The target is a DUF2218 domain-containing protein from Gammaproteobacteria. The site on it is formed by helices and neighbouring strands and loops, and the binder is a nanobody. Every structure and change in binding described here, however reasonable it looks, is computed and has not been measured.

Target sequence: MSEQQFTPQLNRVAQVKTPNGSKYLQRLCKHFAHRVSADWDENRGNICFAEGTCTLQADALGLQMICSADSEQELVEIVDTIDRHFIRFAKAEAPELIWQ

Starting nanobody: EVQLVESGGGLVQPGGSLRLSCAASGFNFEYARLYWVRQAPGKGLEWVSEISMLGGTTKYPQSVRGRFTISRDNAKNTLYLQMNSLRPEDTAVYYCAKSPYNRRISESDLDNAVRGQGTLVTVSS

The two are predicted to dock like this:
């Protein structure tokens, strides 16, 4: 199976209103850095799976997460993975999380 | 240490079926895209199938499409290949494989994939 060179990427975006955006960003990126590929600082992060990526940006108002993949089926897998881990890590605050 | 252990190979008549298994350990199976590859006698490695980390996407070359089905059980850390309507040209050592960096394996990187020792499938009358 040949590796894909370029295709238009699909994405889904979550905007989370929270004073803890940087905390959640760093915890997510730190978790995945031991399991896949990730790099981050307190304000931005990037998590890479074989199926696609999740890009994160945090500020005082909250956290934006953008999942991207070459197919809808792979995108759904990335979103599901990030969503489950975010919900677990943010259980105490339980901020609203909606993907578009 | 990454371990991949293939099993389920054997001798089968043309038109028959086999189910291969790959028991995996030493890495986060749930986050890995996984592959079956094979090596026929005197030939190079050939991709046979691939499956996404949650199993939602599978891919096959035309030579096996409709006959082979890849699947995974993340709770058991096990990868499977169901092979139906087997043909003599399917005779090969079959390996499960993963990328060392949890990224897609290209044809140019196939020899660098992490693989087990393989299981022999012989299709003969």
């Amino acid at each position: 199976m040949s590796e894909q060179q370029f295709t238009p990427q699909l994405n889904r975006v979550a905007q989370v209103k929270t004073p803890n955006g940087s905390k959640y960003l760093q915890r997510l990126c730190k978790h995945f850095a031991h399991r896949v590929s990730a790099d981050w600082d307190e304000n931005r992060g990037n998590i890479c799976f074989a199926e696609g990526t999740c890009t994160l940006q945090a500020d005082a108002l909250g956290l934006q997460m953008i999942c991207s993949a070459d197919s809808e089926q792979e995108l759904v897998e990335i979103v599901d993975t990030i969503d489950r881990h975010f919900i677990r890590f943010a259980k105490a605050e339980a901020p609203e999380l909606i993907w578009q | 240490e990454v371990q991949l252990v293939e099993s389920g190979g054997g001798l089968v008549q043309p038109g028959g079926s086999l189910r291969l298994s790959c028991a995996a350990s030493g890495f986060n199976f749930e986050y890995a895209r996984l592959y079956w590859v094979r090596q026929a006698p005197g030939k190079g490695l050939e991709w046979v199938s691939e499956i996404s980390m949650l199993g939602g996407t599978t891919k096959y070359p035309q030579s096996v499409r409709g006959r082979f089905t890849i699947s995974r059980d993340n709770a058991k850390n096990t990868l499977y290949l169901q092979m139906n309507s087997l043909r003599p040209e399917d005779t090969a050592v079959y390996y499960c494989a993963k990328s060392p960096y949890n990224r897609r394996i290209s044809e140019s990187d196939l020899d660098n994939a992490v693989r087990g020792q393989g299981t022999l499938v012989t299709v003969s009358s």

Numbering is sequential along each chain, with no antibody scheme. At the start, Tyr31 in the nanobody's CDR1 loop lies against target Phe32, Arg35, Val36 and His85. CDR2 meets target Phe49, Glu51, Glu77 and Ile78, while CDR3 reaches target Val36, Ala50 and Glu74. Each candidate is made from the best design so far, the incumbent, and compared with it. All mutations are in the nanobody.

What happens with arginine in place of Leu54, in CDR2? Computed binding goes down sharply. Leu54 rests against target Glu77 and hydrogen-bonds to it through the backbone. A positive charge might seem to suit that acidic neighbour, but the candidate cannot be placed reliably on the target, so there are no new contacts to explain the loss.

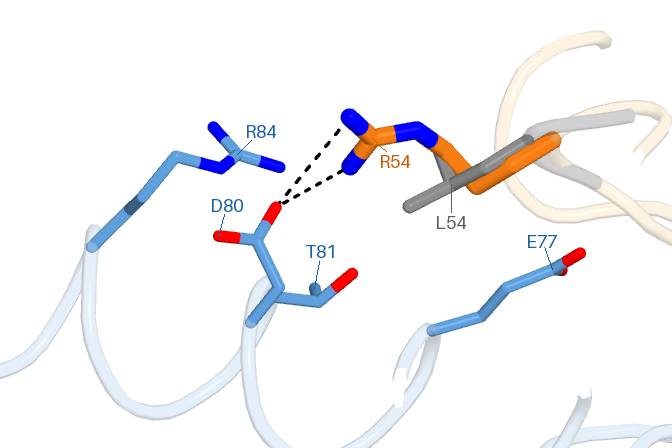
Arginine (orange) in place of Leu54 (gray), with target Glu77, Asp80, Thr81 and Arg84 in blue. Dashes in these pictures mark polar contacts in a single prediction; some don't hold up in repeat predictions, and the text doesn't count them.

What about valine in place of Thr57, together with lysine in place of Arg104? Computed binding goes up, and this candidate becomes the incumbent. In CDR2, Thr57 only grazes the target, whereas the similarly sized but nonpolar valine settles against target Gln73 and Glu74. In CDR3, lysine keeps the salt bridge to target Glu74 but gives up arginine's packing and hydrogen bond with target Ala50. Closer packing at 57 may help, though the two mutations arrive together.

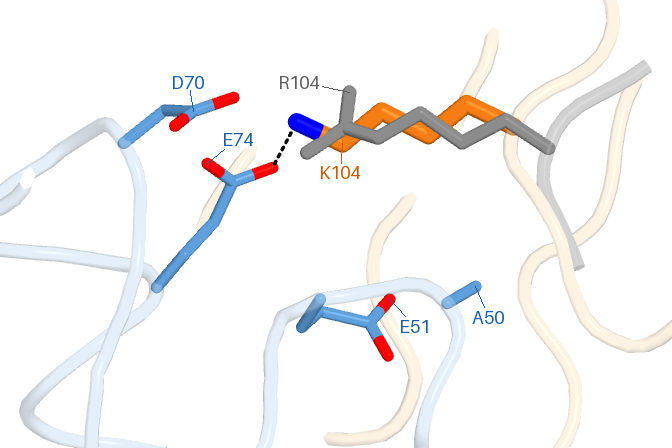
Lysine in place of Arg104, with target Ala50, Glu51, Asp70 and Glu74.

How does a candidate fare with alanine in place of Tyr31, lysine in place of Arg33, and leucine in place of both Met53 and Val57? Computed binding falls a long way, and no dependable pose emerges. In the incumbent, Tyr31 packs broadly and hydrogen-bonds to target His31 and His85, Arg33 forms salt bridges with target Glu51 and Glu74, and Met53 nestles against target Phe49 and Ile78. Alanine removes the ring while the other mutations reshape contacting side chains, so none can be blamed alone.

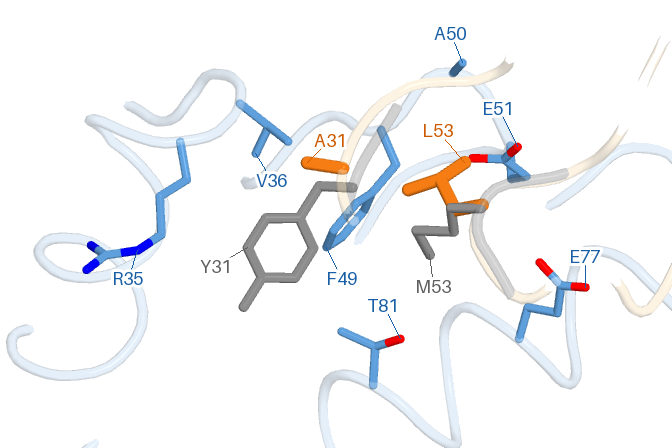
Alanine in place of Tyr31 and leucine in place of Met53, overlaid on the earlier pose, with target Arg35, Val36, Phe49, Glu51 and Glu77.

Does it matter if arginine returns in place of Lys104? Computed binding holds about level, so lysine stays. Arginine regains the hydrogen bond to the backbone of target Ala50, and both residues pair with target Glu74. Their shared charge seems to be what counts, which points to Val57 as the source of the earlier gain.

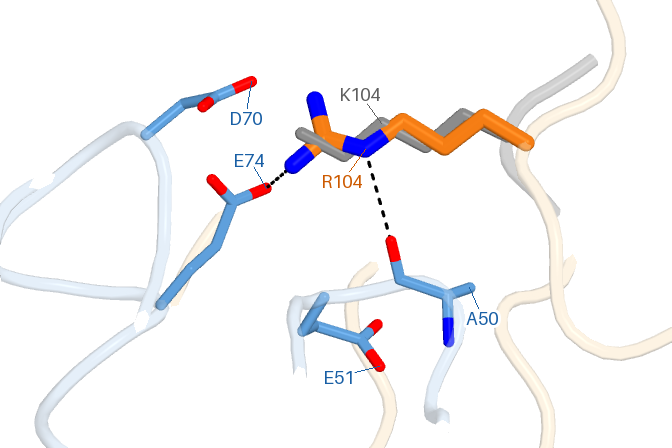
Arginine in place of Lys104, with target Ala50, Glu51, Asp70 and Glu74.

What does serine in place of Asn112 do in CDR3? It raises computed binding and is carried forward. Neither residue makes lasting contact with the target. Elsewhere, the nanobody's Arg33 gains packing against target Glu51, so an indirect effect on loop shape is possible, but the contacts give no direct explanation.

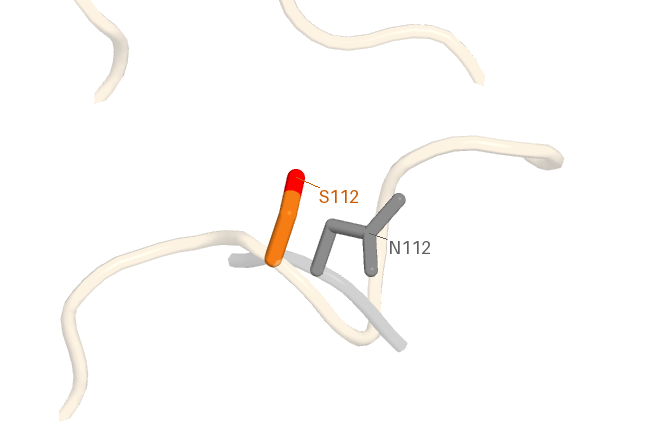
Serine in place of Asn112, with no target residue near enough to draw.

And threonine in place of Ser106? Computed binding is essentially unchanged, and the incumbent stands. Both small hydroxyl-bearing residues merely brush target Met1, so the added methyl group appears to find little to do.

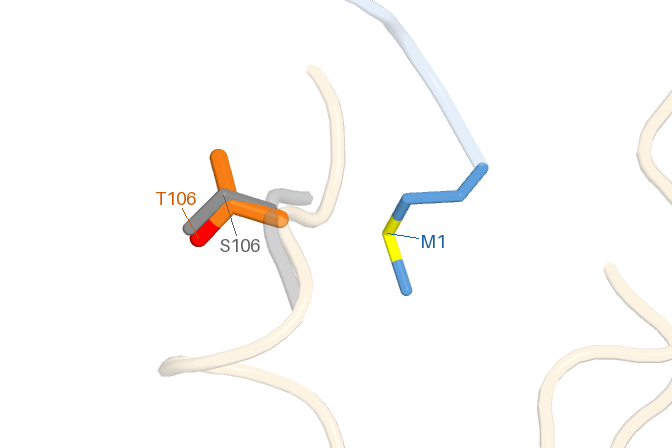
Threonine in place of Ser106, with target Met1.

What follows from histidine in place of Gly55 and methionine in place of Lys104? Computed binding drops steeply, leaving no trustworthy pose. Gly55 lies at the edge of target Glu77, where a ring might crowd the loop. Methionine is roughly as long as lysine but uncharged, so it cannot keep the salt bridge to target Glu74. Either mutation could be responsible.

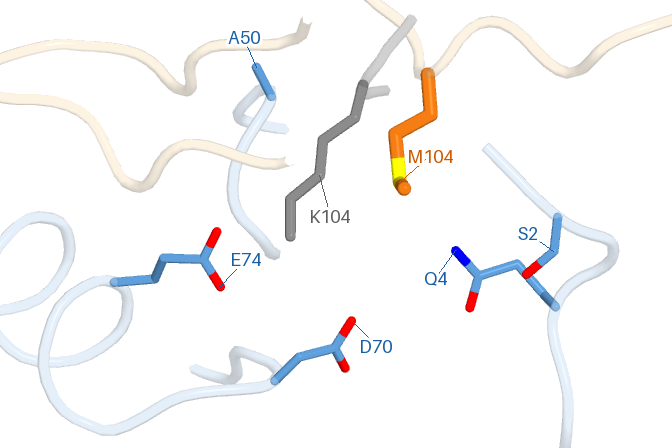
Methionine in place of Lys104, with target Ala50, Asp70 and Glu74.

Which way does leucine in place of Asn102 move things? Computed binding goes down. In the incumbent, Asn102 lightly touches target Ser37, Cys48, Phe49 and Ala50, while leucine packs against target Val36. However, the nanobody's Arg33 loses its packing with target Glu51, and its Met53 loses a backbone hydrogen bond to target Glu77. The new hydrophobic contact seems to cost some fit elsewhere.

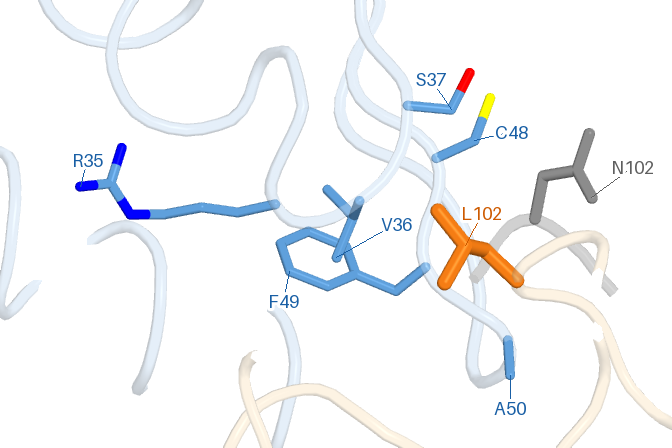
Leucine in place of Asn102, with target Val36, Ser37, Cys48, Phe49 and Ala50.

What if we put leucine in place of Ser52, arginine in place of both Lys59 and Ser99, and lysine in place of Ser106? The loss in computed binding is large, and the nanobody's placement becomes uncertain. Of the replaced residues, only Ser52 is firmly engaged, lying against target Glu51 and hydrogen-bonding to target Glu77. Leucine adds bulk there and lacks the hydroxyl, which makes it a suspect, though its effect is not isolated.

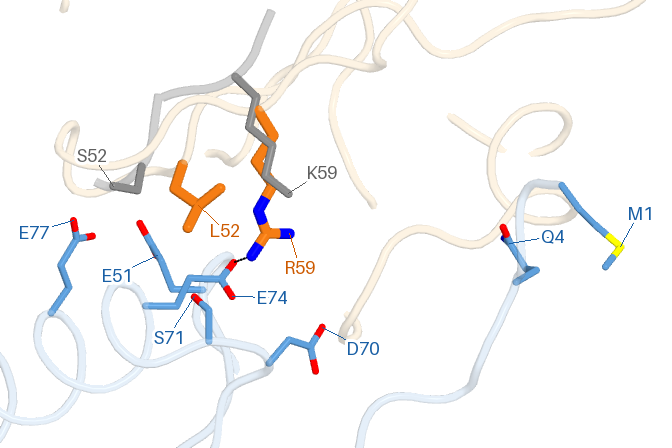
Leucine in place of Ser52 and arginine in place of Lys59, with target Met1, Glu51, Glu74 and Glu77.

How about tyrosine in place of Glu107? Computed binding declines. Glu107 leans on target Met1, whereas tyrosine finds no steady partner, and the backbone hydrogen bond from the nanobody's Met53 to target Glu77 also disappears. A larger side chain does not necessarily make more contact.

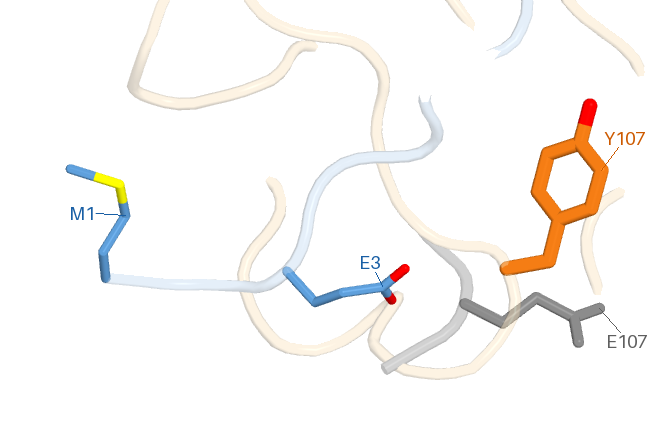
Tyrosine in place of Glu107, with target Met1 and Glu3.

What would you expect from serine in place of Asn28, arginine in place of Leu54, leucine in place of Ile105 and threonine in place of Ser106? Computed binding goes up, and all four pass into the new incumbent. Ser28 still packs against target Arg35, and positions 105 and 106 still skim target Met1. Arg54 keeps leucine's contacts with target Glu77 but not with target Asp80. The nanobody also loses Tyr31's hydrogen bond to target His31 and Val57's packing with target Gln73, so the contacts do not explain the gain. The same arginine, alone in the starting design, sharply lowers computed binding, so its effect appears to depend on the surrounding sequence.

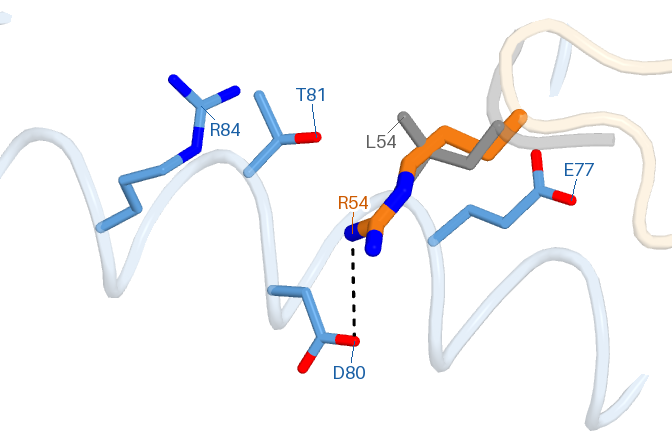
Arginine in place of Leu54, with target Glu77, Asp80, Thr81 and Arg84.

Where do we land with tyrosine in place of Arg33, methionine in place of Leu34, aspartate in place of Tyr101 and glutamate in place of Asp109? Computed binding ends up far lower. Tyr33 packs against target Ala50 and Glu51 and hydrogen-bonds to target Glu74, but arginine's salt bridges are gone. Among other shifts, the nanobody's Tyr31 loses its hydrogen bond to target His85. The other mutated positions make little or no contact, so the missing charge at 33 is a likely, though unproven, cause.

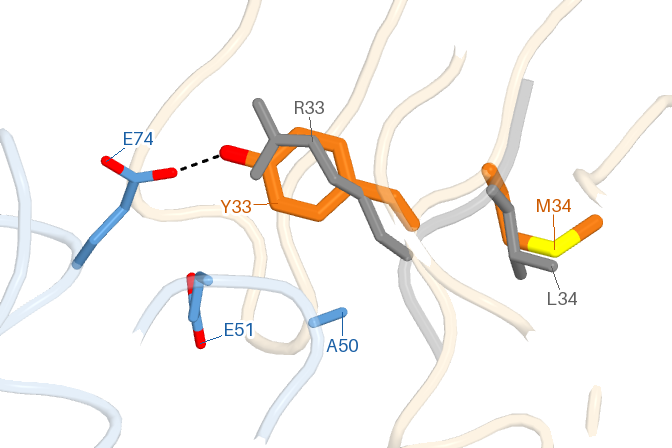
Tyrosine in place of Arg33 and methionine in place of Leu34, with target Ala50, Glu51 and Glu74.

What comes of isoleucine in place of Phe29, leucine in place of Arg54, alanine in place of Ser99 and serine in place of Arg103? Computed binding stays about the same, and the incumbent remains. Leu54 recovers packing with target Asp80, while the other three positions hardly meet the target. Elsewhere, gains such as a salt bridge from the nanobody's Glu30 to target Arg84 may offset losses such as Tyr31's packing with target Val36 and Thr81.

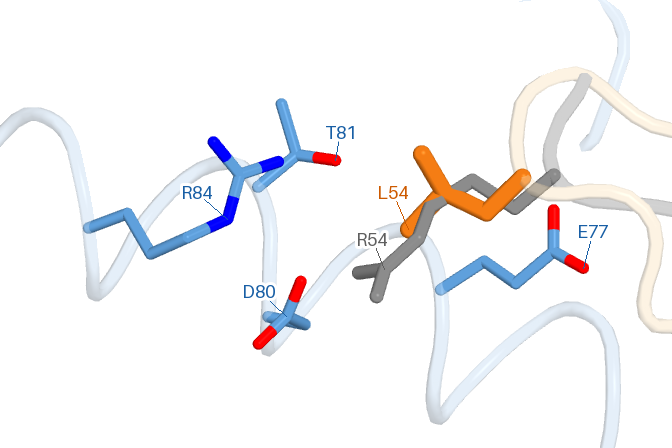
Leucine in place of Arg54, with target Glu77, Asp80, Thr81 and Arg84.

What is the effect of serine in place of Thr106 with tyrosine in place of Leu110? Computed binding goes down. Leu110 sits against target Met1 and Thr106 grazes it, but neither replacement holds any contact. New contacts elsewhere, including those of the nanobody's Tyr101 with target Arg35 and Ala50, do not compensate. Since serine and threonine perform alike in the earlier comparison at 106, losing Leu110 is the likelier cause.

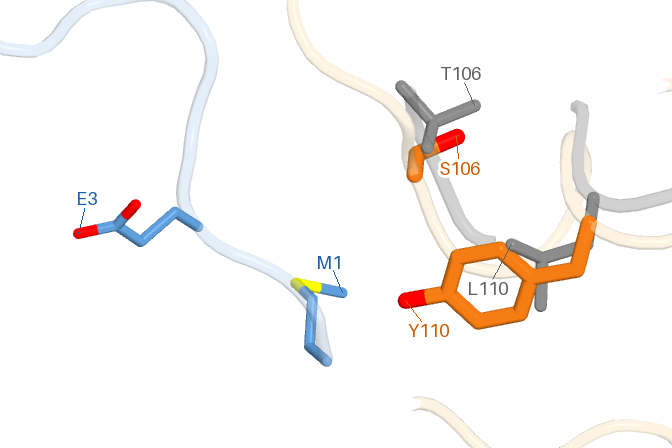
Serine in place of Thr106 and tyrosine in place of Leu110, with target Met1 and Glu3.

What about tyrosine in place of Glu50, in CDR2? This lowers computed binding greatly. Glu50 packs against target Met1 and hydrogen-bonds to its backbone, while tyrosine lies against target Glu3 instead. Although the nanobody's Glu107 picks up contact with target Met1, that apparently cannot replace the polar hold on the start of the target chain.

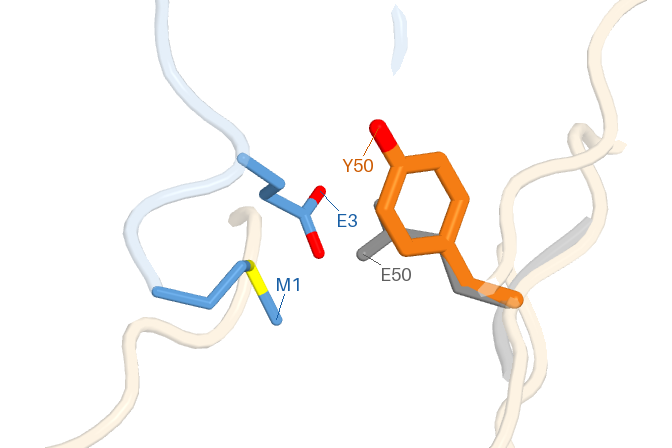
Tyrosine in place of Glu50, with target Met1 and Glu3.

How does the design respond to arginine in place of Ser52, tyrosine in place of Arg54, aspartate in place of Gly55 and phenylalanine in place of Ser99? Computed binding plunges, with no reliable pose to inspect. Ser99 has no steady contact, but the three CDR2 residues gather around target Glu77. Bulk at 52 could crowd that glutamate and aspartate at 55 could repel it, though these effects cannot be separated.

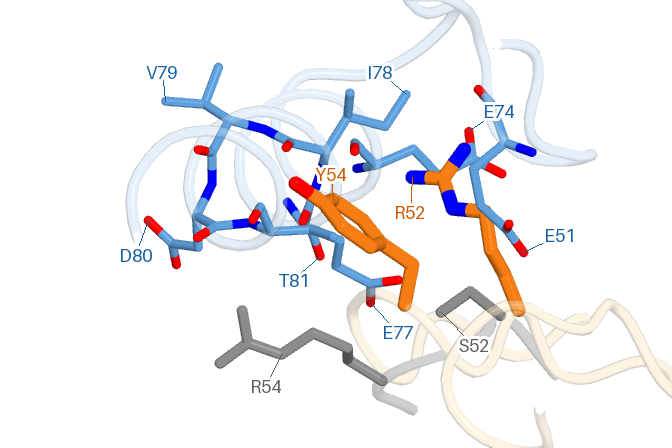
Tyrosine in place of Arg54 and arginine in place of Ser52, with target Glu51, Glu74, Glu77 and Asp80.

What happens with serine in place of Arg33 and asparagine in place of Tyr101? Computed binding goes down by a wide margin. Serine hydrogen-bonds to target Glu51 but cannot reproduce arginine's salt bridges, and position 101 loses its faint touch on target Ser37. The nanobody's Lys104 gains packing with target Glu51 while losing a salt bridge to target Asp70. Again, a neutral hydrogen bond at 33 seems a poor substitute for charge, although both candidates with a neutral residue there also mutate Tyr101.

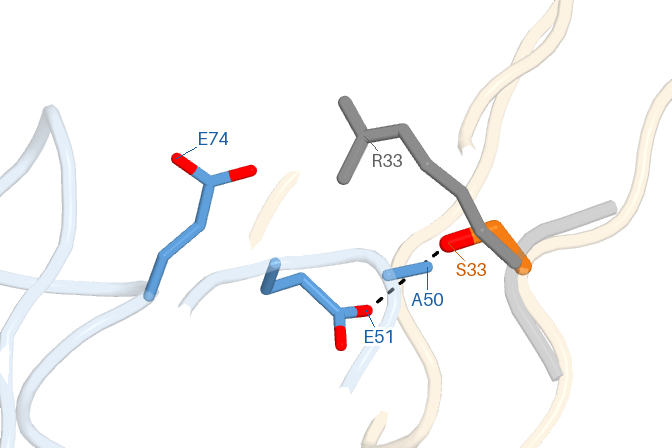
Serine in place of Arg33, with target Ala50, Glu51 and Glu74.

The best design overall is the standing incumbent, carrying Ser28, Arg54, Val57, Lys104, Leu105, Thr106 and Ser112. Its computed binding is far above that of the start, and its interface is predicted with confidence.

Final nanobody: EVQLVESGGGLVQPGGSLRLSCAASGFSFEYARLYWVRQAPGKGLEWVSEISMRGGVTKYPQSVRGRFTISRDNAKNTLYLQMNSLRPEDTAVYYCAKSPYNRKLTESDLDSAVRGQGTLVTVSS

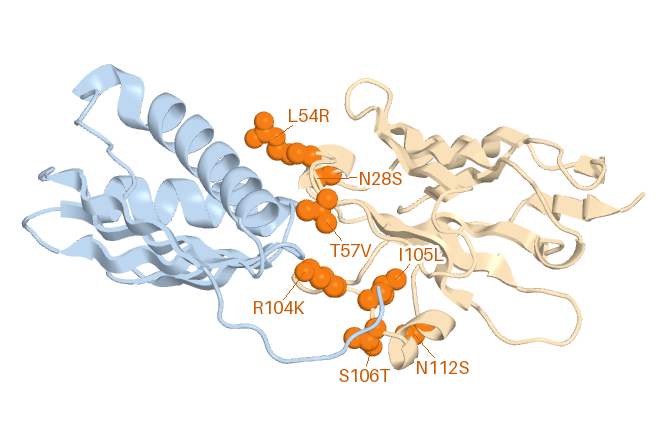
The final complex, with the target pale blue, the nanobody pale orange and side chains that differ from the start as orange spheres.

What, then, does this target want from a binder? The predictions favor positive charge facing its acidic patch: arginine at 33 for target Glu51 and Glu74, and lysine or arginine at 104 for target Glu74. They favor a CDR2 that fits closely around target Glu77, with a small hydroxyl at 52, backbone hydrogen bonds from 54 and 56, and valine packing nearby at 57. The best design also retains aromatic Tyr31 against target Phe32 and His85, and flexible, nonpolar Met53 against target Phe49 and Ile78, though neither is tested alone. The nanobody's Glu50 and Leu110 hold target Met1, and serine is favored at 112 without any steady contact.

Position 54 accepts leucine or arginine, depending on the rest of the sequence. The predictions argue against tyrosine at 50, 107 or 110 and leucine at 102. On the less certain evidence of combined mutations, they also discourage adding bulk at 52 or 55 and removing the charge at 33 or 104.